# Designing an antibody Fv against a Lactobacillus DUF3168 domain-containing protein

Target sequence: MIFADQKVYSALANNEKLTKAMADMQTNSTDEDMIFNFDIPEEYQGNKYAPIIRVNYIGNKYRSSDDDGAYTKPRVCVSLWTKTFSQGTKLLPIILDALKGIGFYRYADSHTKDPDTADQPNKQLYMFQLYVNGIIFEEEE

Starting heavy (HC) and light (LC) variable domains, each numbered sequentially: VH: EVKLVESGGGLVAPGGSLKLSCAASGFDINYYPMSWVRQTPEKRLEWVAYISKKEGKPYYPDTVKGRFTISRDNAKNTLYLQMSSLKSEDTAIYYCIRFSNANSYWGQGTTLTVSS VL: DVLMTQTPLSLPVSLGDQASISCRSSQTLNYGSGFNYLEWYLQKPGQSPKLLIYRVNYLASGVPDRFSGSGSGTDFTLKISRVEAEDLGVYYCFQRGKHRGTFGGGTKLEIK

Backbone model:
């Protein structure tokens, strides 16, 4: 079984426009794309390597219908940390377009100053969260 | 579509030199770290060179350090491996590789034979 | 210098069998510090190696779910729940460090 967060992660990690835009915004050199599933490695936690994306699975909503076969609506959260708000507003459309390409659509979002960095002006990050879902029909045999 | 095509392999005498090329398409090589990995006749895989994205900082294992040079030409979107002081143990299929977090893209390989 | 040891070197199976391949590293592989990743590759005859599993247990795109990876520290395992003919070939584990990497010696999965 392949969960929706793995599909979302792969679509973002393989998106050249996204990874190139992120790399152009980074001030510290790293050879890894700052796109992660589940956890951000301890080495990359903090503002040093922003922008950073994390993908997390939220859950699956099962639905059945009299006229349709059974299907599920898996939910995934895409979190984005950036040094400036403007970087976030430039990256979000690219992320949404990549997810639309695999049938995942935003159903909620949020943004805030990252409370973990609020006391440190030179380490301030903005956090954006995109809540997306897809539709997966049960496979026919 | 990400595509890597190696070329430049051939037959070389011991002590000789050869330059391999890897033409990349579907992505900009300046934005990804790139590597060369070789496969010996015994089917063992060995990493032989790495170049960082953007800065282009090279890294080598001791077995080839000082003899091999990895480089790239961003205008041609092409990765190179310059090899010198070749030895019989350098005989292998050489693969060009693009790494990222979720993927590994390999070319088809180009064969180097070092023989008298 | 991280050494990767695979066992067995040859694994004869019947189609439909479960298969298990072991990979052991000479040093503990640490996620995050040094950015070390454990990967599994399959090389079919006449082809380049193809990524099956990254980060110990994540399936690469297009890899069927009969493949699974597990392990931590120095011991890692690739399992195939039901071997199919298309799964035959040579399997390599690979420790991918920040700027370096080490392959295991390979395990040939072949028909009994």
């Amino acid at each position: 079984m392949i969960f929706a967060d793995q599909k979302v992660y792969s679509a973002l990690a393989n998106n050249e426009k996204l990874t190139k835009a992120m790399a152009d915004m980074q001030t510290n050199s790293t050879d890894e794309d700052m796109i992660f599933n589940f956890d951000i490695p301890e080495e990359y936690q903090g503002n040093k390597y922003a922008p950073i994306i994390r993908v997390n699975y939220i859950g699956n909503k099962y639905r059945s219908s009299d006229d349709d076969g059974a299907y599920t609506k898996p939910r995934v959260c895409v979190s984005l940390w950036t040094k400036t708000f403007s970087q976030g507003t430039k990256l979000l459309p690219i992320i949404l377009d990549a997810l639309k390409g695999i049938g995942f659509y935003r159903y909620a979002d949020s943004h805030t100053k990252d409370p973990d960095t609020a006391d440190q002006p030179n380490k301030q990050l903005y956090m954006f969260q995109l809540y997306v879902n897809g539709i997966i029909f049960e496979e026919e045999e | 579509e990400v595509k890597l095509v190696e070329s430049g392999g051939g037959l070389v005498a011991p002590g000789g030199s050869l330059k391999l090329s890897c033409a990349a398409s579907g992505f900009d090589i300046n934005y990804y770290p790139m590597s060369w990995v070789r496969q010996t006749p015994e089917k063992r895989l060995e990493w032989v060179a790495y170049i960082s994205k953007k800065e282009g900082k090279p890294y080598y294992p001791d077995t080839v350090k000082g003899r091999f040079t990895i480089s790239r030409d961003n205008a041609k979107n092409t990765l190179y491996l310059q090899m010198s002081s070749l030895k019989s143990e350098d005989t292998a299929i050489y693969y060009c590789i693009r790494f990222s977090n979720a993927n590994s893209y390999w070319g088809q390989g180009t064969t180097l034979t070092v023989s008298s | 210098d991280v050494l990767m040891t695979q066992t067995p070197l040859s694994l004869p199976v019947s189609l439909g069998d479960q298969a298990s391949i072991s990979c052991r590293s000479s040093q503990t592989l640490n996620y995050g510090s040094g950015f070390n990743y454990l990967e599994w590759y399959l090389q079919k005859p006449g082809q380049s190696p193809k990524l099956l599993i990254y980060r110990v247990n994540y399936l690469a795109s297009g890899v069927p779910d009969r493949f699974s990876g597990s392990g931590s520290g120095t011991d890692f395992t690739l399992k195939i729940s039901r071997v199919e003919a298309e799964d035959l070939g040579v399997y390599y584990c690979f420790q991918r460090g920040k700027h370096r990497g080490t392959f295991g010696g390979g395990t040939k999965l072949e028909i009994k």

All structures and outcomes here are computed predictions, untested by experiment.

## The HC loops and their LC neighbors

The first variant has glutamine in place of both HC Asn103 and LC Ser33. The predicted result is no net change in binding. In CDR-H3, Gln103 rests against target Asn14, which the shorter asparagine only grazes, while LC position 33 stays at the fringe of target Glu43. Neither substitution is kept.

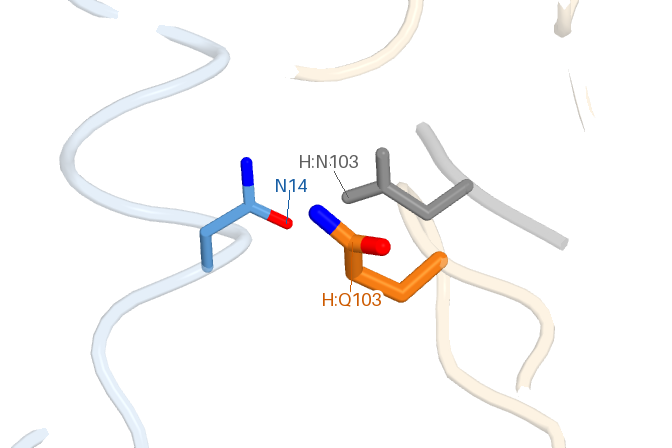
Glutamine in place of HC Asn103 beside target Asn14, with the old side chain gray, the new one orange and the target blue. Only one of the repeated predictions is pictured each time, with dashes for its possible hydrogen bonds; only those that persist from model to model count as bonds in the text.

Arginine in place of HC Lys53 appears to help predicted binding. Both CDR-H2 side chains form a salt bridge with target Asp33 and a hydrogen bond to the backbone of Thr30. Arginine's branched guanidinium group offers more donor sites and also reaches the backbone of target Glu32, which probably explains the gain. This variant becomes the working design.

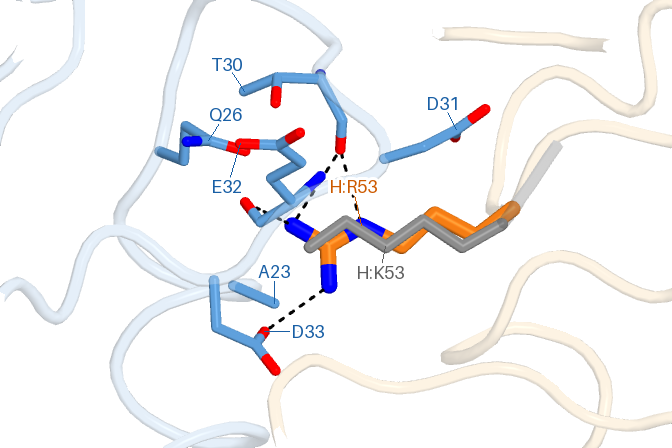
Arginine in place of HC Lys53, with target Ala23, Gln26 and Thr30 through Asp33.

Leucine in place of HC Gly26, with arginine in place of HC Ser52, severely compromises predicted affinity. Position 26 loses a marginal contact with target Glu16, while Arg52 gains a salt bridge to target Asp31 and a hydrogen bond to the backbone of Ser29. These contacts do not explain the decline. The pair is discarded.

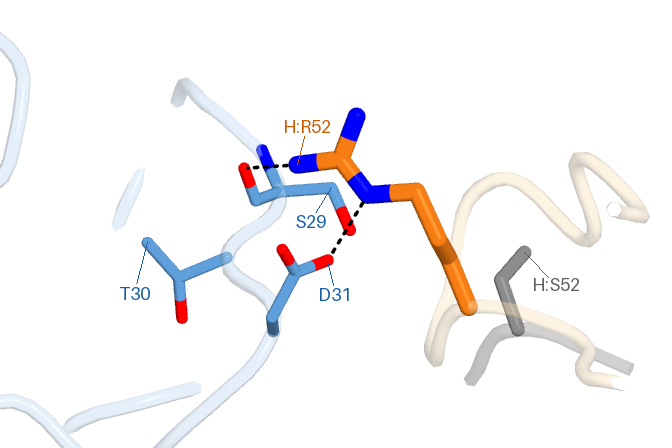
Arginine in place of HC Ser52, with target Ser29, Thr30 and Asp31.

For this binder, isoleucine in place of HC Arg53 and valine in place of HC Ala102 hinder modelled binding. Val102 settles against target Tyr9, Ala13 and Asn14, but Ile53 cannot supply arginine's salt bridge or side-chain hydrogen bonds. The polar losses plausibly outweigh the added packing, and the working design stands.

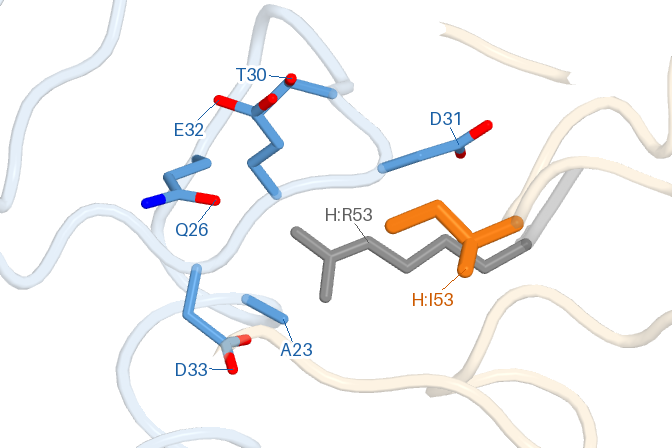
Isoleucine in place of HC Arg53, with target Ala23, Gln26 and Thr30 through Asp33.

## CDR-L1 and the aromatic positions

When introduced into the working design, asparagine in place of LC Phe35 has little effect on predicted binding. A glancing contact with target Glu32 gives way to equally faint ones with Phe36 and Tyr44, suggesting that the ring contributes little. The variant is set aside.

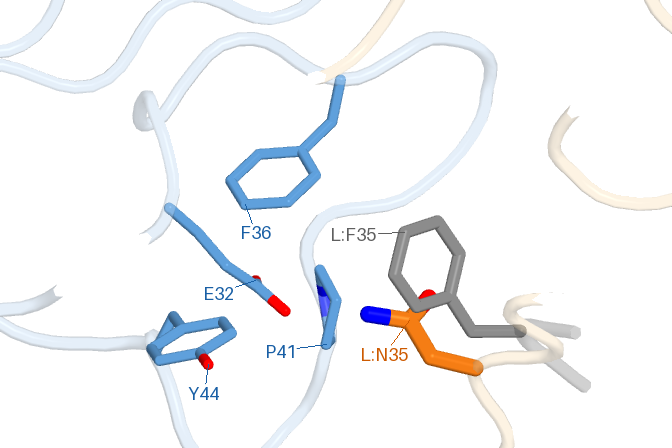
Asparagine in place of LC Phe35, with target Glu32, Phe36, Pro41 and Tyr44.

Given leucine in place of LC Asn30, asparagine in place of LC Phe35 and aspartate in place of LC Asn57, the next variant is expected to bind about as well as the working design. Before and after, position 30 has no lasting target contact, and positions 35 and 57 only brush target Glu32 and Gln6, respectively. The working design is unchanged.

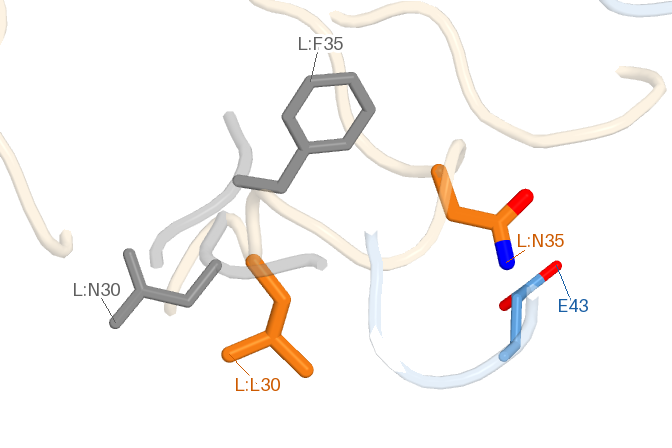
Asparagine in place of LC Phe35 and leucine in place of LC Asn30, with target Glu43 and the old binder overlaid on the new pose.

The binder next receives phenylalanine in place of both HC Tyr31 and HC Tyr32, and glutamine in place of LC Tyr58. What follows is a large predicted impairment. The three tyrosines hydrogen-bond to target Asp24, Glu16 and Asn37, respectively, and phenylalanine lacks the hydroxyl for such bonds. Their loss may matter, but the variant cannot be placed reliably on the target, so its contacts are unknown. All three tyrosines stay.

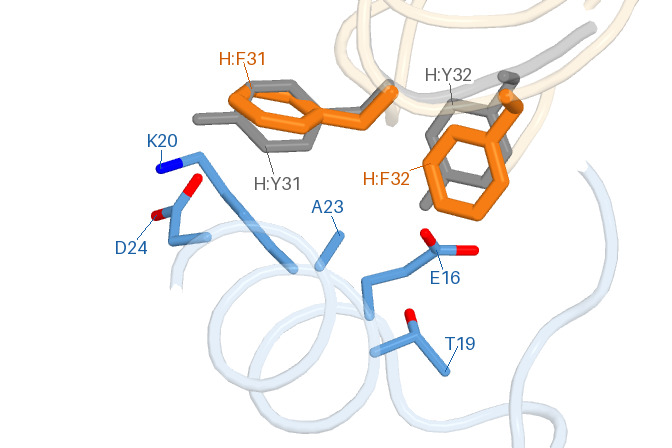
Phenylalanine in place of HC Tyr31 and Tyr32, with target Glu16, Thr19, Lys20, Ala23 and Asp24.

Glutamine in place of HC Asn103, leucine in place of LC Asn30 and serine in place of LC Tyr37 together seem neutral for predicted binding. Gln103 again lies against target Asn14, Leu30 stays unengaged, and Ser37 gives up tyrosine's hydrogen bond and packing with target Glu32. Gains and losses may cancel, and none of the three is retained.

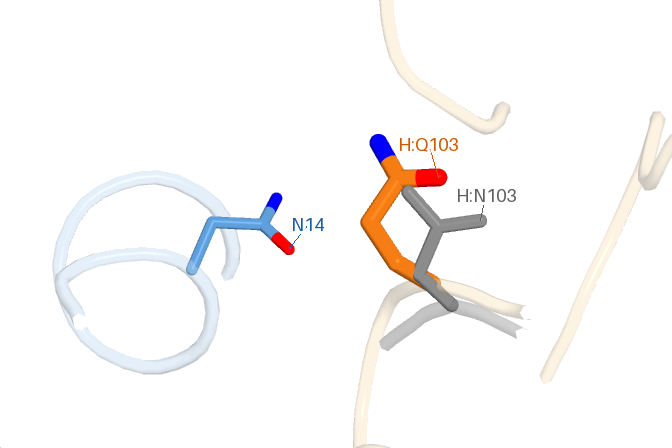
Glutamine in place of HC Asn103, with target Asn14.

Phenylalanine in place of LC Tyr31 leaves computed affinity about the same. Neither ring contacts the target consistently, so this hydroxyl appears dispensable. The working design keeps tyrosine.

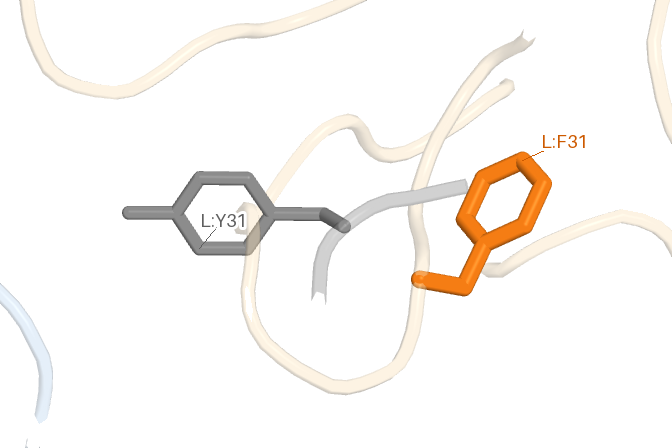
Phenylalanine in place of LC Tyr31, with the old binder overlaid on the new pose and no target residue near enough to draw.

Tyrosine in place of HC Phe99, asparagine in place of LC Phe35 and aspartate in place of LC Asn57 help predicted binding. Neither ring at 99 holds a target contact, and the two LC residues only skim the surface, so the contacts offer no clear explanation. The earlier neutral variant containing both LC substitutions points toward Tyr99 or the combination, but Tyr99 is never tested alone. All three are carried forward.

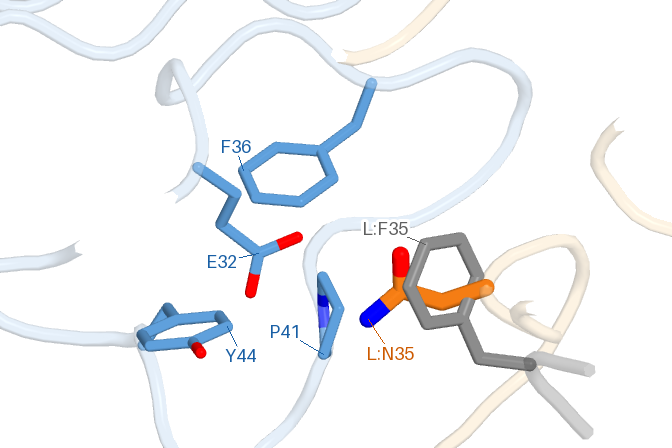
Asparagine in place of LC Phe35, with target Glu32, Phe36, Pro41 and Tyr44.

## Around target Asn14 and Glu16

When introduced together, tyrosine in place of HC Gly26 and methionine in place of HC Ser100 impair modelled binding. Met100 meets target Asn14 more fully than serine does, while Tyr26 loses the faint contact with target Glu16. Both variants that replace Gly26 fare worse, so CDR-H1 may need glycine's backbone freedom, although each carries a second substitution. This pair is dropped.

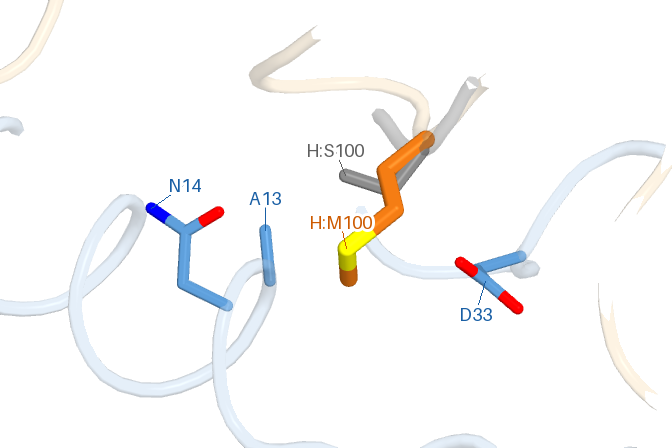
Methionine in place of HC Ser100, with target Ala13, Asn14 and Asp33.

Given glycine in place of HC Asn103 and glutamine in place of LC Gly97, the variant is expected to surpass the working design in binding. Neither new residue steadily touches the target. Elsewhere, HC Asp28 gains a backbone hydrogen bond to target Glu16 and a salt bridge to Lys20, and HC Asn101 bonds to target Tyr9, although HC Arg98 loses its salt bridge to Glu16. The benefit may be indirect, through altered loop shapes. Both substitutions join the working design.

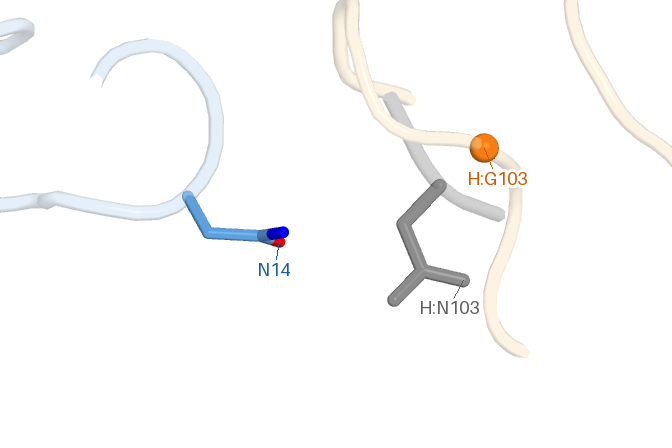
Glycine in place of HC Asn103, with target Asn14.

## The target's acidic loop

The binder is next changed by asparagine in place of HC Arg53. Predicted binding falls sharply. Asn53 keeps the backbone-mediated hydrogen bonds with target Thr30 and Asp31, but loses the Glu32 bond, the packing against Asp31 and the Asp33 salt bridge. Taken with lysine and isoleucine, this suggests that the site rewards length and positive charge. Arginine stays.

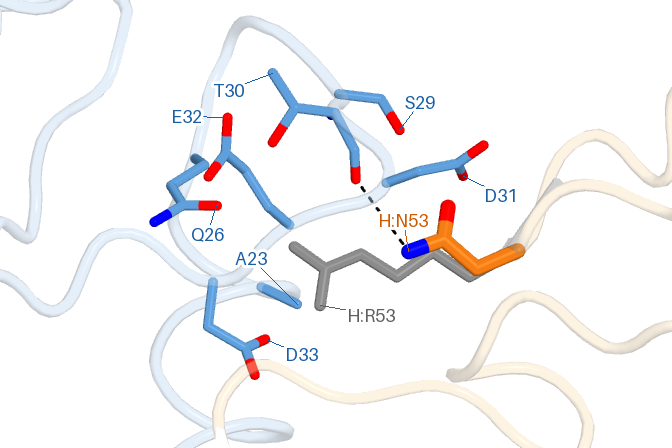
Asparagine in place of HC Arg53, with target Ala23, Gln26 and Ser29 through Asp33.

Methionine in place of HC Tyr50 appears to hurt predicted binding. The tyrosine lies against target Asp31 and hydrogen-bonds to it, whereas methionine makes no lasting contact. LC His99 picks up contacts with Asp31, apparently without making up the loss. Tyrosine is retained.

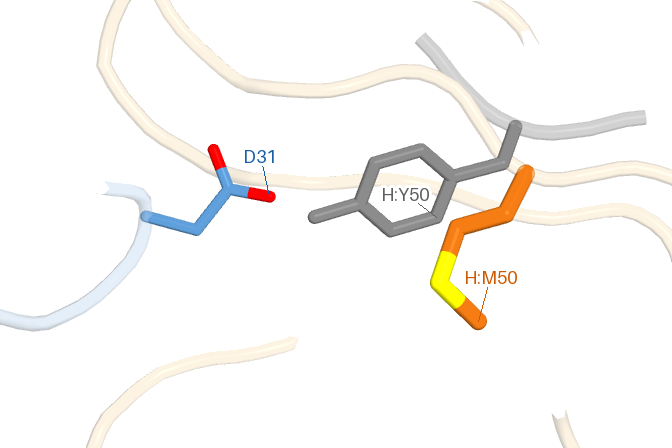
Methionine in place of HC Tyr50, with target Asp31.

Arginine in place of HC Asn101, with leucine in place of LC Asn35, greatly compromises predicted affinity. In the working design, Asn35 now hydrogen-bonds to target Tyr9 and Glu32, which leucine's side chain cannot do. Arg101 adds a salt bridge to Glu32, but HC Asp28 loses its links to target Glu16 and Lys20. Either substitution could be responsible, and neither is kept.

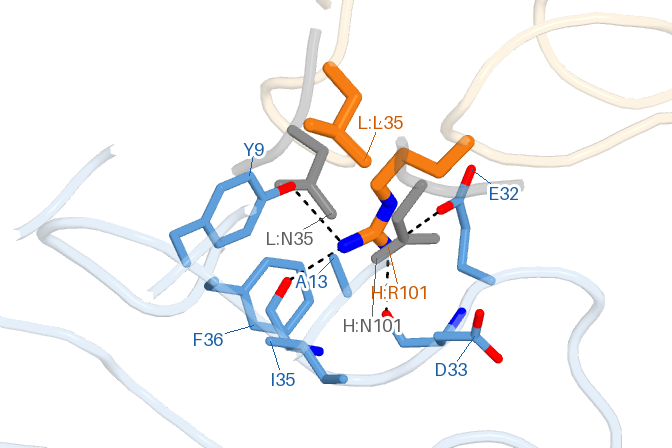
Arginine in place of HC Asn101 and leucine in place of LC Asn35, with target Tyr9, Ala13, Glu32, Asp33, Ile35 and Phe36.

## The whole interface

The best design carries HC Arg53, Tyr99 and Gly103 with LC Asn35, Asp57 and Gln97. It is predicted to bind far better than the starting design.

Final sequence: VH: EVKLVESGGGLVAPGGSLKLSCAASGFDINYYPMSWVRQTPEKRLEWVAYISRKEGKPYYPDTVKGRFTISRDNAKNTLYLQMSSLKSEDTAIYYCIRYSNAGSYWGQGTTLTVSS VL: DVLMTQTPLSLPVSLGDQASISCRSSQTLNYGSGNNYLEWYLQKPGQSPKLLIYRVDYLASGVPDRFSGSGSGTDFTLKISRVEAEDLGVYYCFQRQKHRGTFGGGTKLEIK

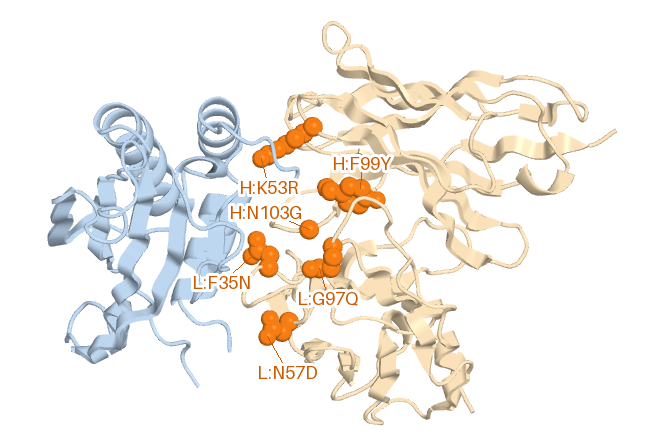
The final complex, with the target pale blue, the binder pale orange and side chains that differ from the start as orange spheres.

The predictions favor a binder that meets the target's acidic Asp31 to Asp33 loop with well-placed hydrogen-bond donors. The clearest preferences, each isolated by a single substitution, are a long, positive side chain at HC 53, ideally arginine, and tyrosine over methionine at HC 50. Small amides at HC 101 and LC 35 link this loop to target Tyr9. Along the target's helical surface, the favored design uses HC Tyr31 and Tyr32 to bond to Asp24 and Glu16, HC Asp28 and Lys54 to pair with Lys20 and Asp24, and LC Tyr58 to cover Gln6 and Tyr9.

The predictions argue against shorter, neutral residues at HC 53. With less certainty, they also disfavor removing the helix-facing tyrosines or adding bulk at HC 26. Extra salt bridges are no guarantee, since the variants with arginine at HC 52 or 101 each gain one and are still expected to bind far worse.